Substitutions in a minibinder against a Rhodococcus DUF732 protein

The target is a DUF732 domain-containing protein from Rhodococcus, possibly just one domain of it: MPSGFPGPTEPANVDARGQAFLDELKTKGVTVAGNGEIAISTANYICAAKRQGVPNDQISTFVTANVGSEAAASGAEITAEQAGATAQTYIDAASAKYCS

The starting binder is a 93-residue minibinder: NKLFTSQKLKKAILFQLRIMIAQPIKPEIKKLLKKVRKKAKDGDPDDPSFDSEIIEMLEEVLEEIESSKNPSSDEILVAPMAYNLINMIKSNQ

The two are predicted to dock like this:
Amino acid sequence: MPSGFPGPTEPANVDARGQAFLDELKTKGVTVAGNGEIAISTANYICAAKRQGVPNDQISTFVTANVGSEAAASGAEITAEQAGATAQTYIDAASAKYCS
Amino acid sequence: NKLFTSQKLKKAILFQLRIMIAQPIKPEIKKLLKKVRKKAKDGDPDDPSFDSEIIEMLEEVLEEIESSKNPSSDEILVAPMAYNLINMIKSNQ
């Protein structure tokens, strides 16, 4: 059953680490839609998938689809290659600031 | 309040389908995904049935994967992508 997310919301530090993740994306020049809810959901997926041993190429593909669709919906003309580069930024940022 | 307008949602759907279809998956699953892409491309996103029709077609993809004997790792990947796309459409309603 591929829920892709960990259990219930963590203690107060979840908000701090979510903000740290969004700040890292901003530092790397990545713009997110709305309040960053989709980006945080993507970070939750990355962490859960890594914990479950999902191969890195599958994590990259899933994140590429998500970041590319958000960019496309925001009016950006983005290729799969460009979305893949952004996806790697998400994965690195989540690993450094969110998954720990 | 909607995160995306109907036209923006259509673009997001088409991008996700492009990634899914590019995976080396069984022809019967790829055929179903191509039908979803055609509906998303040709359909009117302002039609009240558009979202539900796309969701139903994606659910058919999930059923085909679930019933598949010995699904490949790429088919295992496409299932959560389809599920995520369904959730995105539902959350935007």

The site is mostly helical and rich in small side chains. Binder helix 1 lies against target A65, G68, S69 and A72, helix 4 meets target Q58, T61, F62 and N66, and the binder's N-terminal loop reaches target A33, I38 and A73. All structures here are predicted, and every binding outcome is computed from them rather than measured. Each variant is built on the current lead, the best design so far, and compared with it.

The first variant carries K8Q in helix 1, and its predicted interaction with the target benefits. Both lysine and glutamine rest against target A73, while binder F15 loses contact with target T79. A neutral side chain may be more comfortable beside alanine, but the contacts do not really explain the gain. Q8 is carried forward.

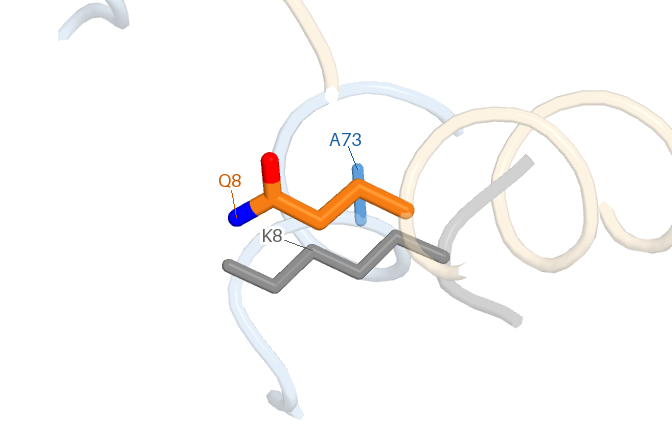
K8Q beside target A73, with the old side chain in gray, the new one in orange and the target in blue. Throughout, dashed lines are the polar contacts of just the one model drawn; the discussion ignores those that don't recur across predictions.

Introduced into the current lead, N84Y in helix 4 produces a large loss in predicted binding. The asparagine sits against target F62 and hydrogen bonds to target N66. Tyrosine touches both and reaches target I38, but the hydrogen bond disappears, and binder Q16 loses its hold on target S69. The ring probably crowds a spot better served by a small amide, so N84 stays.

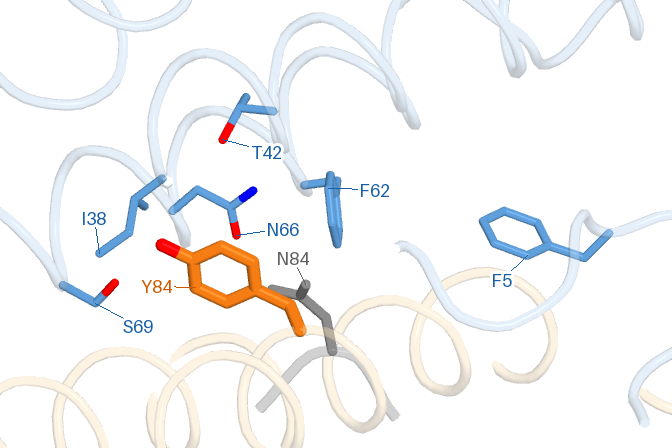
N84Y with target I38, F62, N66 and S69.

Computationally, the binder carrying I19P fares far worse than the current lead. Isoleucine in helix 1 rests on target A65, whereas the proline variant cannot be placed on the target with confidence. Proline lacks the backbone NH that a helix needs for hydrogen bonding, so it likely distorts this binding helix. It is discarded.

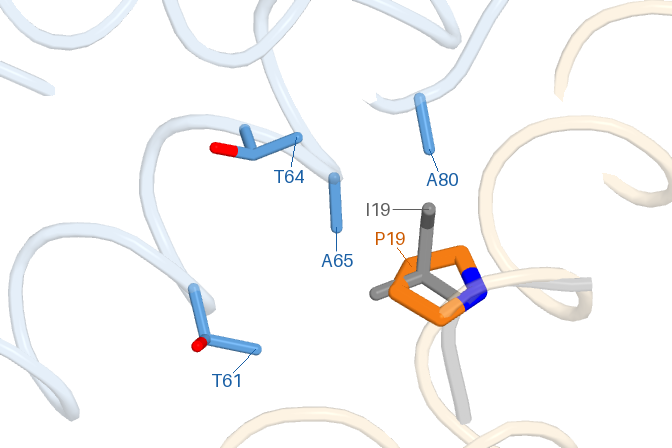
I19P laid onto the earlier design's pose, near target T61, T64, A65 and A80.

With P80S and S91G together, both in helix 4, the modelled interaction improves. The proline touches P2 and F5 near the target's N-terminus, while serine lies against target F62. Binder Q16 also gains a hydrogen bond to the backbone of target A65. Position 91 has no consistent contact before or after. Removing a proline may let the helix seat better, though neither substitution is tested alone. Both join the lead.

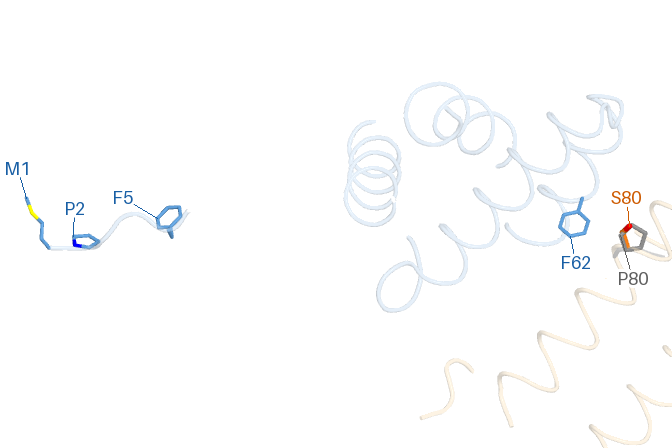
P80S with target M1, P2, F5 and F62.

Adding Q16N and I19L to helix 1 gives a gain in predicted binding. The glutamine hydrogen bonds to target N66, S69 and the A65 backbone, and the shorter asparagine keeps only the bond to S69. Leucine extends the contact at position 19 from target A65 to T64, which binder F15 now touches too. Closer nonpolar packing may outweigh the lost hydrogen bonds, but the credit belongs to the pair, and both are kept.

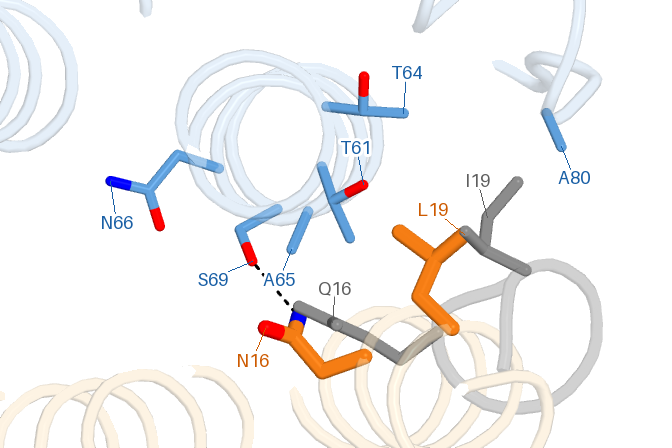
Q16N and I19L with target T64, A65, N66 and S69.

The variant with R18E in helix 1 and L77Y in helix 4 is computed to bind much less well than the current lead. The arginine only grazes target A80, and glutamate finds no regular partner. Leucine lies across target Q58 and T61, but tyrosine keeps only T61, and binder S73 loses a hydrogen bond to Q58. The ring may fit poorly, although this variant cannot separate that from the charge reversal. Neither is retained.

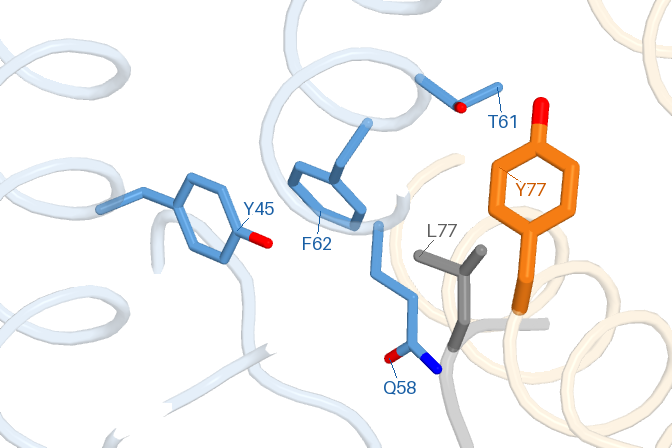
L77Y with target Y45, Q58, T61 and F62.

Under Q93M, at the binder's C-terminus, the predicted interaction suffers badly. Neither side chain makes lasting contact with the target. Elsewhere, binder F4 leaves target S69, F15 trades target T64 for S69, and K11 replaces Q8 against target A72. These distant changes offer no clear cause, a reason to be careful about reading much into similar shuffles. The lead keeps Q93.

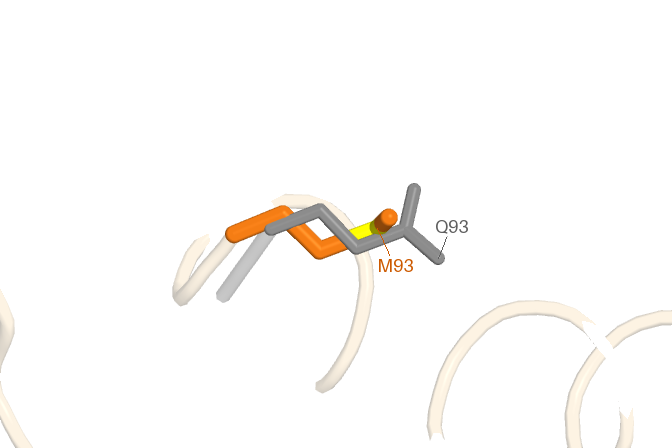
Q93M, with no target residue close enough to be drawn.

Placed in the current lead, L77Q causes a steep drop in predicted binding. Glutamine touches target T61 and adds a hydrogen bond to it, but gives up leucine's contact with target Q58. The whole binder shifts, and its L3 comes off target A33. The new bond apparently cannot replace a compact hydrophobic side chain spanning both residues, so L77 remains.

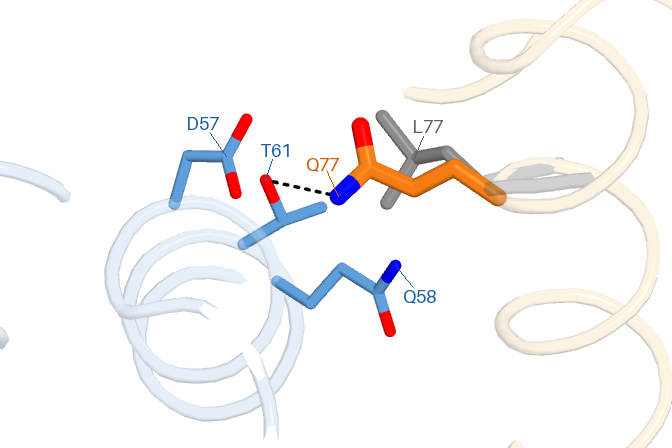
L77Q near target D57, Q58 and T61, with the old binder laid onto the new pose.

In the model, the binder carrying Y83M and M88F in helix 4 compares very unfavorably with the current lead. Position 83 has no stable target contact either way. Methionine at 88 rests on target S69, while phenylalanine touches target I38 instead, and binder L3 and F4 both lose I38. The ring may displace the N-terminal loop, though an indirect effect of Y83M cannot be excluded. The pair is dropped.

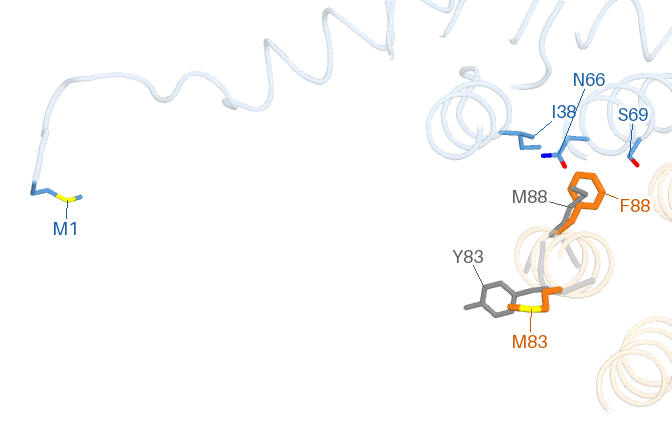
M88F and Y83M, with target M1, I38, N66 and S69.

The L3M variant's computed interaction with the target is far weaker. In the lead, this loop leucine bridges target A33, I38 and A73. Methionine settles on none of them, and neighboring binder F4 loses I38 as well. Being hydrophobic is evidently not enough, perhaps because such a flexible side chain anchors a loop poorly. The lead is unchanged.

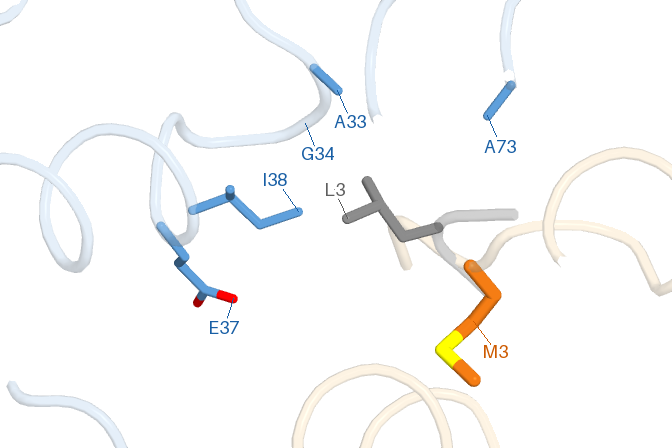
L3M with target A33, G34, E37, I38 and A73.

Introducing F4Y in the N-terminal loop and D74Q in helix 4 sharply reduces predicted binding. Phenylalanine contacts target I38, S69 and A73, while tyrosine keeps only A73. The aspartate hydrogen bonds to target Q58, which glutamine merely brushes. An added hydroxyl may suit the largely nonpolar patch poorly, and glutamine may be too long for the bond to Q58. Either could be responsible, and neither is kept.

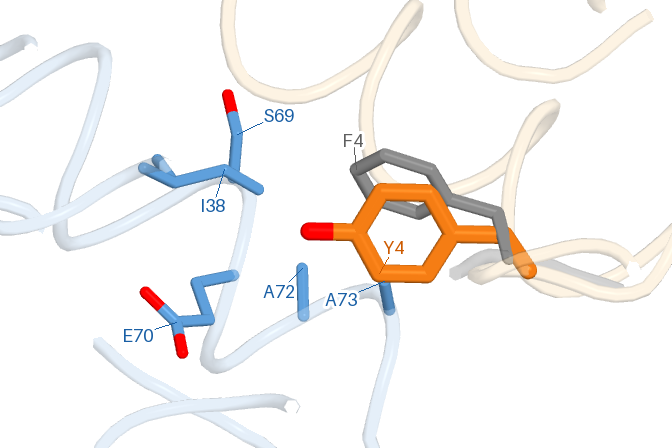
F4Y with target I38, S69, E70, A72 and A73.

Computationally, the binder carrying L77Y alone binds far less favorably than the current lead. This time tyrosine keeps target Q58 and loses T61. The binder moves into a different pose, where its R18 hydrogen bonds to the backbone of target I78 and its L3 leaves target A33. So tyrosine is enough for a large predicted loss without R18E. Like glutamine, it fails to span Q58 and T61, which is probably why leucine is preferred and stays.

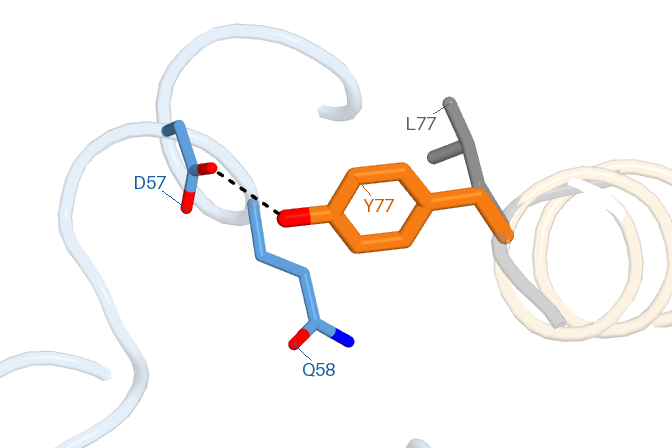
L77Y near target D57 and Q58, with the old binder laid onto the new pose.

With L3F and Y83F, the predicted interaction is essentially unaffected. Phenylalanine at position 3 keeps all of leucine's partners, target A33, I38 and A73, and adds E37, although binder F4 loses I38. Position 83 still has no persistent contact. The ring seems able to cover the same patch as leucine, but the pair offers no advantage and is not adopted.

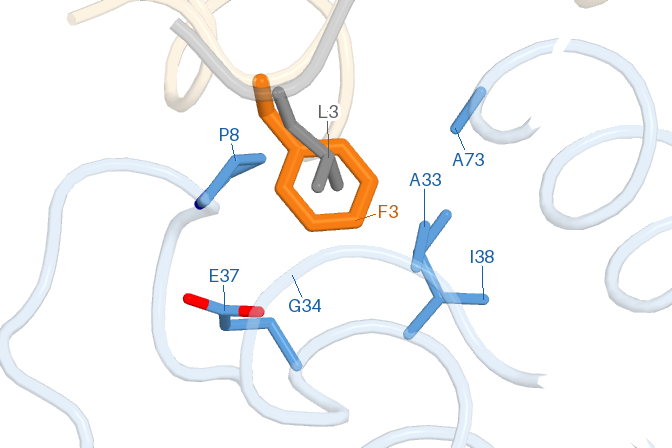
L3F with target A33, E37, I38 and A73.

Brought into the current lead, L3Q and N16D produce a large loss in modelled binding. Glutamine gives up target A33 and A73 and hardly reaches I38, which binder F4 also loses. Aspartate preserves asparagine's hydrogen bond to target S69. The contacts suggest that a polar residue cannot hold the loop on its nonpolar patch, though the new charge at 16 could also carry a cost. Both are set aside.

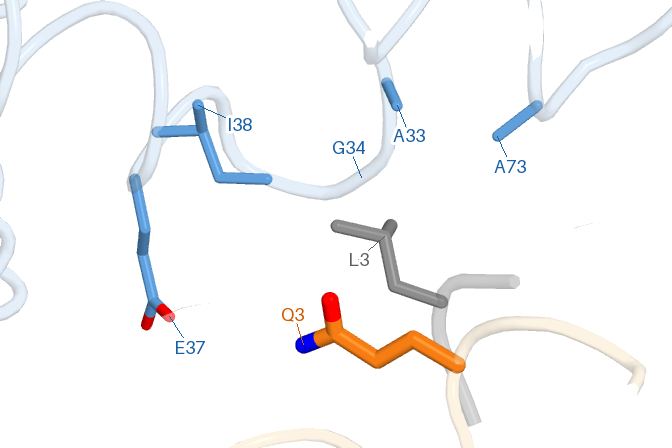
L3Q with target A33, G34, E37, I38 and A73.

The binder carrying L19M and S80Q is predicted to bind less well than the current lead. Methionine touches target T64 and A65 just as leucine does, and glutamine keeps serine's contact with target F62 while adding G7. Binder F15 loses target T64. The longer side chains may fit less neatly, but their direct contacts do not account for the decline. L19 and S80 stay.

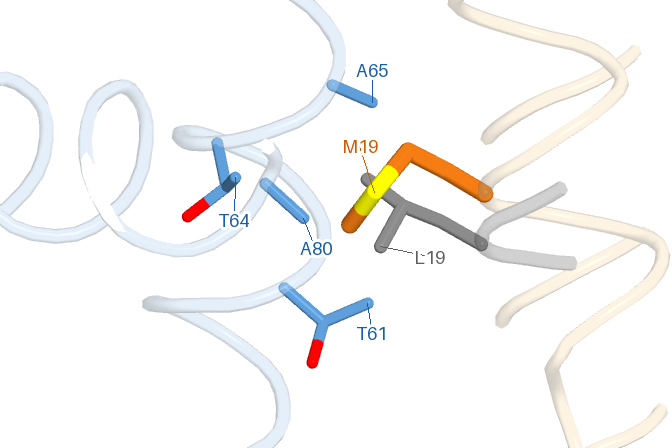
L19M with target T61, T64, A65 and A80.

For the L3I variant, the predicted interaction suffers heavily. Isoleucine keeps target I38 and picks up E37, but loses A33 and A73. It branches closer to the backbone than leucine, which may stop it from spreading across the patch. That fits the other variants at this position, where only leucine and phenylalanine reach both alanines. L3 is retained.

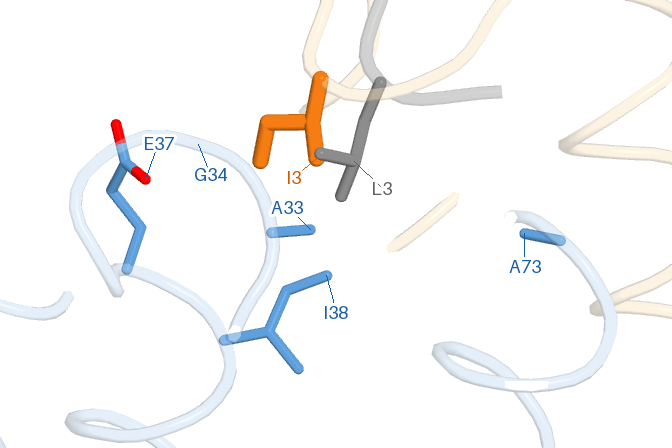
L3I with target A33, G34, E37, I38 and A73.

The best design overall carries K8Q, Q16N, I19L, P80S and S91G. It is predicted to bind far better than the starting binder, and its interface is modelled with confidence: NKLFTSQQLKKAILFNLRLMIAQPIKPEIKKLLKKVRKKAKDGDPDDPSFDSEIIEMLEEVLEEIESSKNPSSDEILVASMAYNLINMIKGNQ

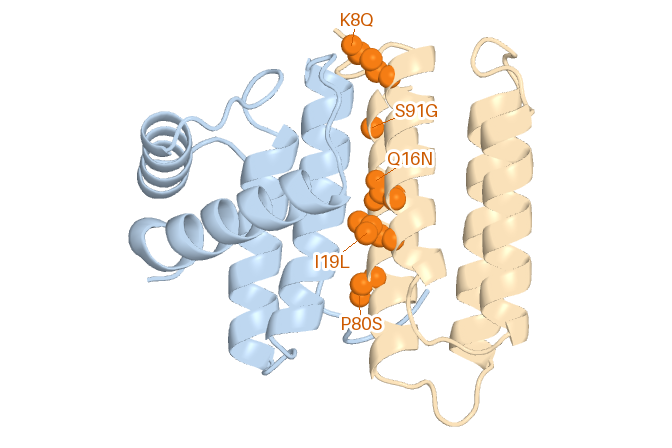
The final complex, with the target in pale blue, the binder in pale orange and the side chains that differ from the start as orange spheres.

In the binder's N-terminal loop, the predictions favor a hydrophobic side chain at position 3 that covers target A33, I38 and A73 together. Leucine does this and phenylalanine appears tolerated, while methionine, isoleucine and probably glutamine are best avoided. Beside it, F4 lies on target I38, S69 and A73, and its tyrosine replacement is disfavored as part of a pair.

Along helix 1, they favor glutamine over lysine at 8, against target A72 and A73. The preferred combination further on is N16, hydrogen bonded to target S69, with L19 on target T64 and A65, and proline should be kept out of 19. Binder F15 covers the small residues around target A65 and G68, A12 sits on S69, and K11 forms a salt bridge with target E77, though none of these binder positions is tested by substitution.

On helix 4, the predictions favor leucine at 77 across target Q58 and T61, with binder S73 and D74 hydrogen bonding to Q58. Binder S80, M81 and N84 gather around target F62, with the small amide of N84 bonding to target N66, and M88 rests on target S69. Avoid glutamine or tyrosine at 77 and tyrosine at 84, and be wary of phenylalanine at 88. Overall, the modelled site rewards well-fitted nonpolar side chains and short polar ones more than added bulk or extra hydrogen bonds.